Q: What are the two sequences?

A: The target is a bacterial AlpA family phage regulatory protein: MSKANCIPETGLVRLDRIVGPNGLVPVSKSSWWAGIKTGRFPKPVKLGPRTTAWRIEDIRVLIERGAP

The starting design is a 93-residue minibinder: SSKAMMKAFFEMFEAVEDDDIEGFFNGNAPAIVAAGDTSEYIERLKSYSPRYTYLFRRAVRRARRARGEAGEGEKKEEKEEKKDKAAAEAENQ

This is the structural model for those sequences.
Amino acid sequence: MSKANCIPETGLVRLDRIVGPNGLVPVSKSSWWAGIKTGRFPKPVKLGPRTTAWRIEDIRVLIERGAP
Amino acid sequence: SSKAMMKAFFEMFEAVEDDDIEGFFNGNAPAIVAAGDTSEYIERLKSYSPRYTYLFRRAVRRARRARGEAGEGEKKEEKEEKKDKAAAEAENQ
């Protein structure tokens, strides 16, 4: 059914797709980073200098935990 | 420990996108203020840019206000914050 990885977003997502007024998780950026520090939110993947993203799978797990 | 926390902070800082730096500093500042020594962070950030120094000072001021530590020394810190803000704006020229 799926052709390689193009239908499900199984890759990485940058922060502005995760948080903010129209993001998947309705918290501020500061709350997001604080939650990463405490372990409440998933740790990022460091792609290089000034380049950080999150695994889409980890974001999905987080959203399903809070969905109902 | 405060040394381990600073090491972890700067390791992550190197990877944080420029547009996310303010939120990163704001999220981390409360723990840094609670540990009681923000000056070493500031000195190290100066080697990067005045903009990062400015944003970090702002995050620290915000965190101190939230803890009820506002007033003492705040006037001096606002002066340094203004200086770093001006340097950051000049950097964008």
């Amino acid at each position: 059914m799926s052709k390689a990885n193009c239908i499900p977003e199984t890759g990485l997502v940058r922060l502005d797709r995760i948080v903010g007024p129209n993001g998947l998780v309705p918290v501020s950026k500061s709350s997001w980073w604080a939650g990463i520090k405490t372990g409440r939110f998933p740790k990022p993947v460091k792609l290089g200098p000034r380049t950080t993203a999150w695994r889409i799978e980890d974001i999905r797990v987080l959203i399903e935990r809070g969905a109902p | 420990s405060s040394k381990a926390m600073m090491k972890a902070f700067f390791e992550m800082f190197e990877a944080v996108e420029d547009d996310d730096i303010e939120g990163f500093f704001n999220g981390n500042a409360p723990a840094i203020v609670a540990a009681g020594d923000t000056s070493e962070y500031i000195e190290r950030l100066k080697s990067y840019s005045p903009r990062y120094t400015y944003l970090f000072r702002r995050a620290v001021r915000r965190a101190r206000r939230a803890r009820g530590e506002a007033g003492e020394g705040e006037k001096k810190e606002e002066k340094e914050e203004k200086k770093d803000k001006a340097a950051a704006e000049a950097e964008n020229q």

Q: Where do they meet?

A: The target offers L15, D16, K29, S30, W33, A34 and K37 on helices, K46, G48, T51 and T52 on strands, and R14, P44, P49 and R50 in loops. The binder mainly uses its first two helices and the loop between them. The structures are models, so every effect on binding is a prediction, not a measurement.

Q: What happens when the binder gets E17F and F24A?

A: The mutant ranks far lower and cannot be placed reliably. In the parent sequence, loop residue E17 forms a salt bridge with target R14, and F24 in helix 2 rests against target W33. Removing either the charge or the ring could be costly.

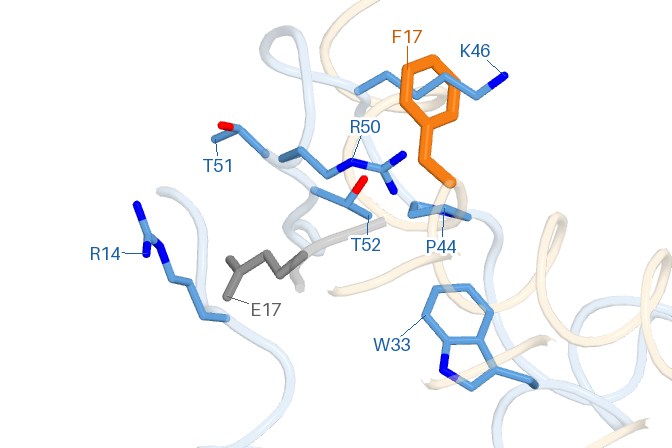
E17F overlaid on the parent's pose near target R14, with the old side chain gray, the new one orange and target residues blue. Dashes in these pictures mark polar contacts in a single prediction; the description keeps to bonds found in a majority of the models.

Q: What about F13Y in helix 1?

A: It is predicted to impair binding. Like phenylalanine, tyrosine lies against target R50 and hydrogen-bonds to it through the backbone. It adds a further hydrogen bond to R50, but binder Y52 in helix 4 loses its packing there, which may offset the gain.

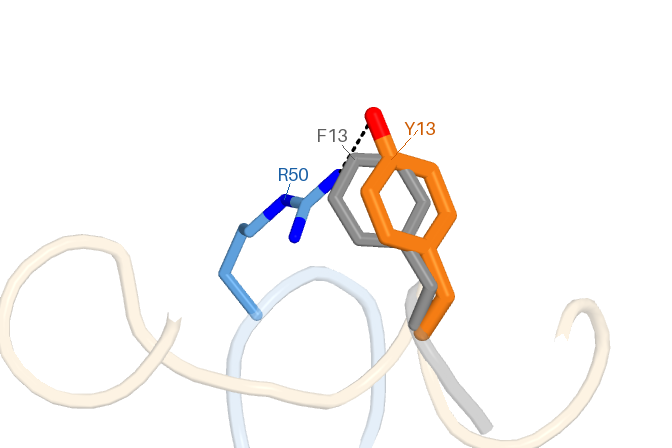
F13Y beside target R50.

Q: And G23F with G27L, in helix 2?

A: The predicted effect is strongly negative, and the binding position becomes uncertain. Both glycines graze target S30 and W33, with G23 also near K29 and G27 near A34. Two bulky replacements probably crowd this close approach.

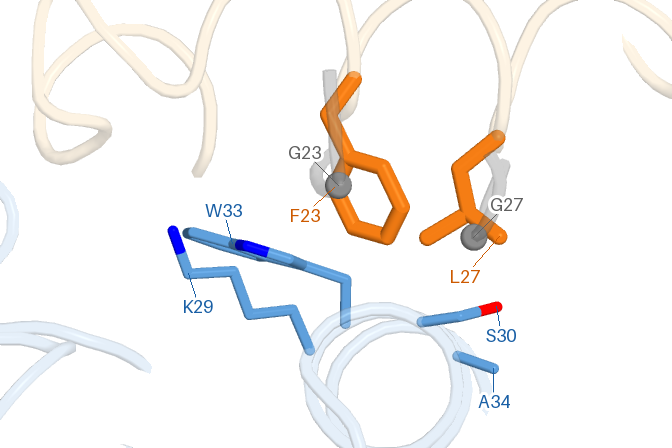
G23F and G27L with target K29, S30, W33 and A34.

Q: How does N28M fare?

A: It ranks lower. N28 in helix 2 only brushes target W33 and K37, and the mutant has no dependable model, so the contacts do not explain the drop.

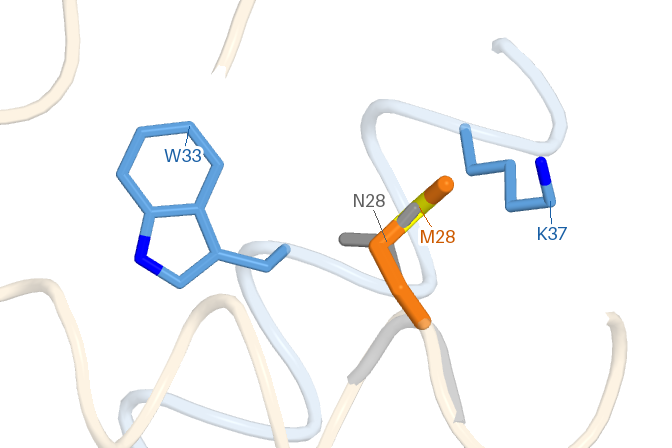
N28M overlaid on the parent's pose near target W33 and K37.

Q: What do E14Q and D20N do together?

A: They are predicted to impair binding severely, leaving the placement unclear. E14 in helix 1 bonds backbone to backbone with target R50, while D20 in helix 2 touches target L15 and forms a salt bridge with K29. Amides keep the shapes but remove negative charge, which plausibly matters at a site rich in lysine and arginine.

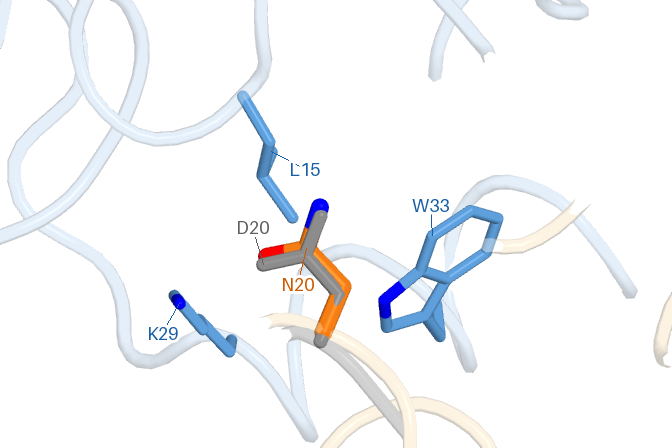
D20N overlaid on the parent's pose near target L15, K29 and W33.

Q: And E14H with D20N?

A: This mutant also ranks far lower, with no trustworthy arrangement. Histidine could in principle keep the backbone bond to target R50, but asparagine cannot form the salt bridge with K29. The shared D20N is a suspect, though it never appears alone.

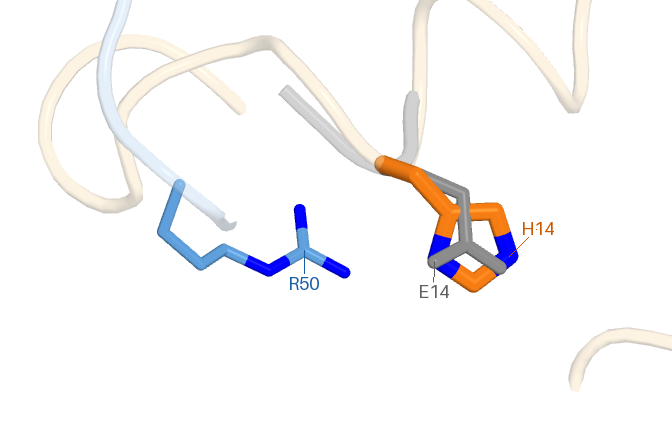
E14H overlaid on the parent's pose beside target R50.

Q: What comes of F13M and I21V?

A: The predicted effect is sharply negative, and the complex is poorly defined. Binder F13 lays a flat ring against target R50, which I21 in helix 2 just reaches. A flexible methionine and a shorter valine may support that arginine less well.

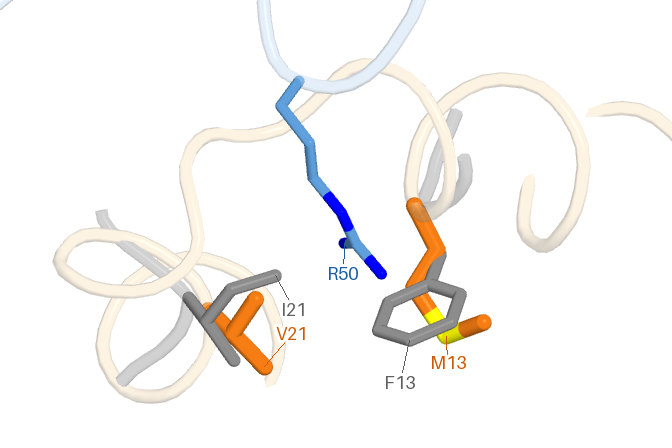
F13M and I21V around target R50.

Q: How about F13W with G27L?

A: The pair ranks much lower, without a credible placement. Tryptophan enlarges the ring against target R50, and leucine adds bulk where glycine skims target S30, W33 and A34. Either could cause crowding.

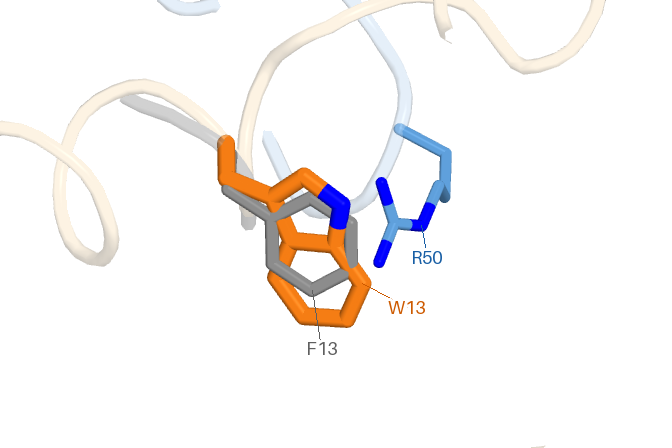
F13W overlaid on the parent's pose beside target R50.

Q: And F13Y with E14W?

A: These are predicted to impair binding greatly, and the model is unreliable. Both positions normally make backbone hydrogen bonds to target R50. F13Y alone costs less, suggesting that swapping the neighboring acid for a large ring adds harm.

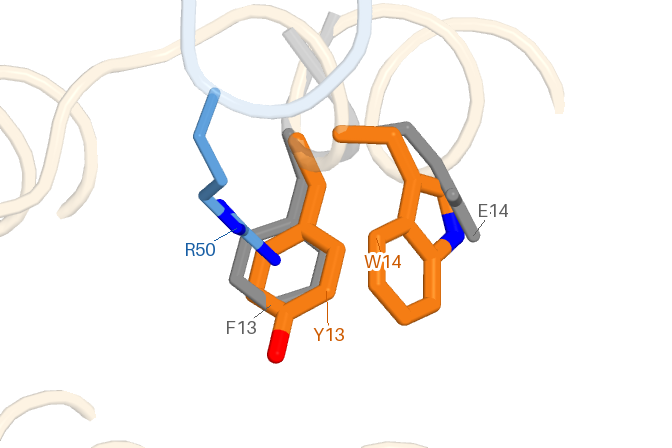
F13Y and E14W overlaid on the parent's pose beside target R50.

Q: What about F13I with E14R?

A: The mutant ranks far lower, and its position is again in doubt. Isoleucine removes the ring that meets target R50, and the binder's new arginine brings a like charge nearby. Both are plausible liabilities.

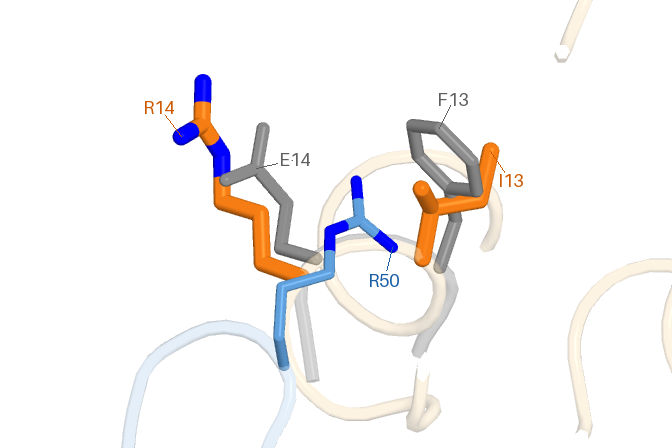
F13I and E14R overlaid on the parent's pose beside target R50.

Q: What is the effect of M12I and K75E?

A: The predicted effect is heavily negative, with no clear binding geometry. M12 in helix 1 nestles against target W33, P44 and K46, where a shorter, branched isoleucine may fit poorly. K75 in helix 5 has no lasting target contact, but an indirect effect remains possible.

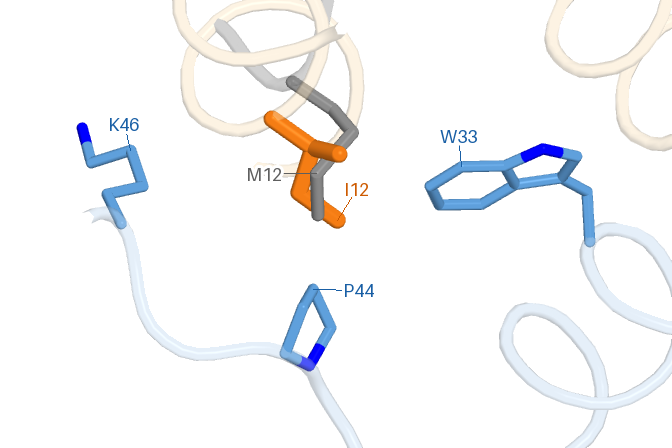
M12I among target W33, P44 and K46.

Q: And G23A?

A: It is predicted to improve binding greatly, and joins the parent sequence. Glycine only grazes target K29, S30 and W33, whereas alanine packs against K29. Its methyl group seems to fill a small gap, and alanine generally stabilizes a helix better than glycine.

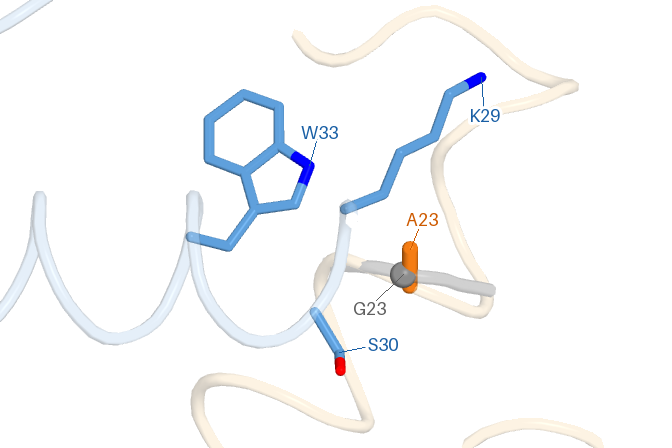
G23A facing target K29, S30 and W33.

Q: What happens with D20V and A23T?

A: They rank far below the new parent sequence and give no settled arrangement. Valine avoids the like-charge approach of binder D20 to target D16 but gives up the salt bridge with K29. Threonine may be too wide where alanine meets K29, and both replacements branch close to the backbone, which helices tend to disfavor.

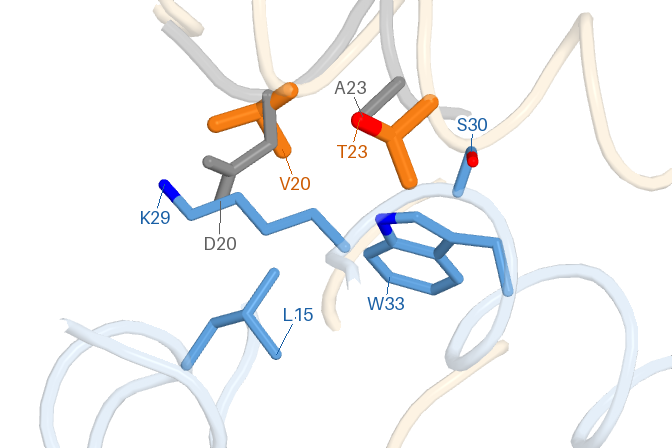
D20V and A23T overlaid on the parent's pose near target L15, K29, S30 and W33.

Q: How do M12Q and V16T fare?

A: They are predicted to improve binding, and both enter the parent sequence. Glutamine keeps methionine's packing on target W33 and K46, loses P44, and gains a hydrogen bond to T52. In the loop, threonine keeps valine's backbone bond to target R50 but not its contact with W33. Binder F13 also stops packing against R50. The new hydrogen bond may outweigh these losses, though neither mutation can be credited alone.

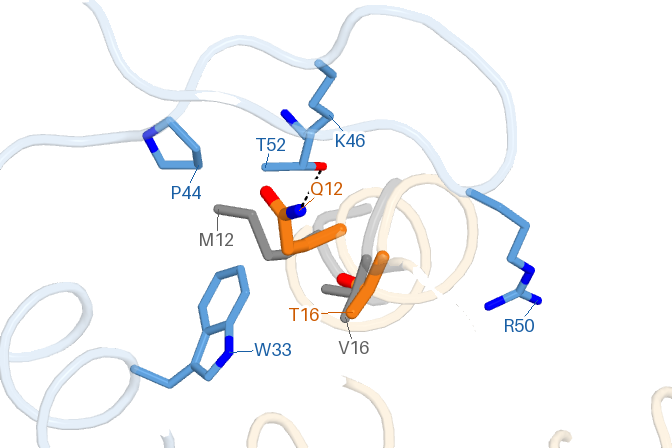
M12Q and V16T with target W33, P44, K46, R50 and T52.

Q: What about Q12N?

A: It ranks far lower, and the mutant cannot be positioned with confidence. Asparagine has the same amide on a chain one carbon shorter. It may be too short to bond with target T52 while lying against W33 and K46.

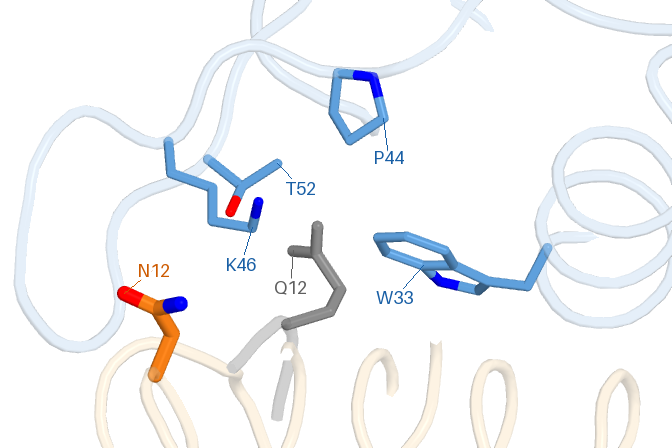
Q12N overlaid on the parent's pose near target W33, P44, K46 and T52.

Q: And A15S with F24L?

A: The predicted effect is strongly negative. At the end of helix 1, serine keeps alanine's contact with target K46 and its backbone pairing with T51. It still bonds to T52, but no longer backbone to backbone. Leucine still touches target W33, though without an aromatic face, and binder E11 gains a salt bridge with K46. The lost pairing or ring may matter, but these modest changes do not fully explain so large a drop.

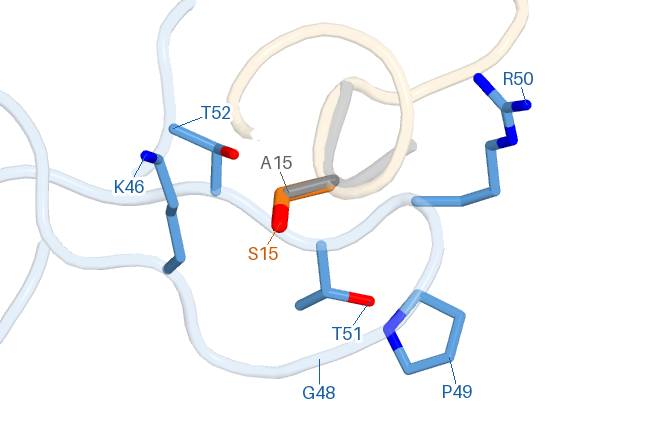
A15S beside target K46, G48, P49, R50, T51 and T52.

Q: Which design ranks highest overall?

A: The one carrying G23A, M12Q and V16T, which ranks far above the start and has a confidently modeled interface: SSKAMMKAFFEQFEATEDDDIEAFFNGNAPAIVAAGDTSEYIERLKSYSPRYTYLFRRAVRRARRARGEAGEGEKKEEKEEKKDKAAAEAENQ

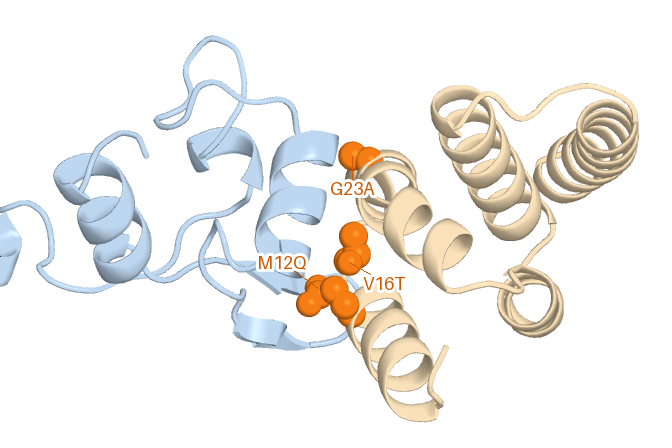
The final complex, with the target pale blue, the binder pale orange and the changed side chains as orange spheres.

Q: What does this target want from a binder?

A: The predictions favor backbone hydrogen bonds from binder positions 13 to 16 to target R50, T51 and T52, with phenylalanine at 13 and alanine at 15. Position 12 suits a long, unbranched side chain that lies against target W33 and K46, such as glutamine, which also reaches T52. Position 23 suits alanine against target K29 and S30.

The favored design also keeps E17 and D20 paired with target R14 and K29, F24 against target W33, and A31 against target K37. The predictions argue against tyrosine at 13, methionine at 28 and asparagine at 12. They also disfavor bulk at 23 and 27, branching at 12, and losing the ring at 24 or the acids at 14, 17 and 20, although that evidence comes only from paired mutations.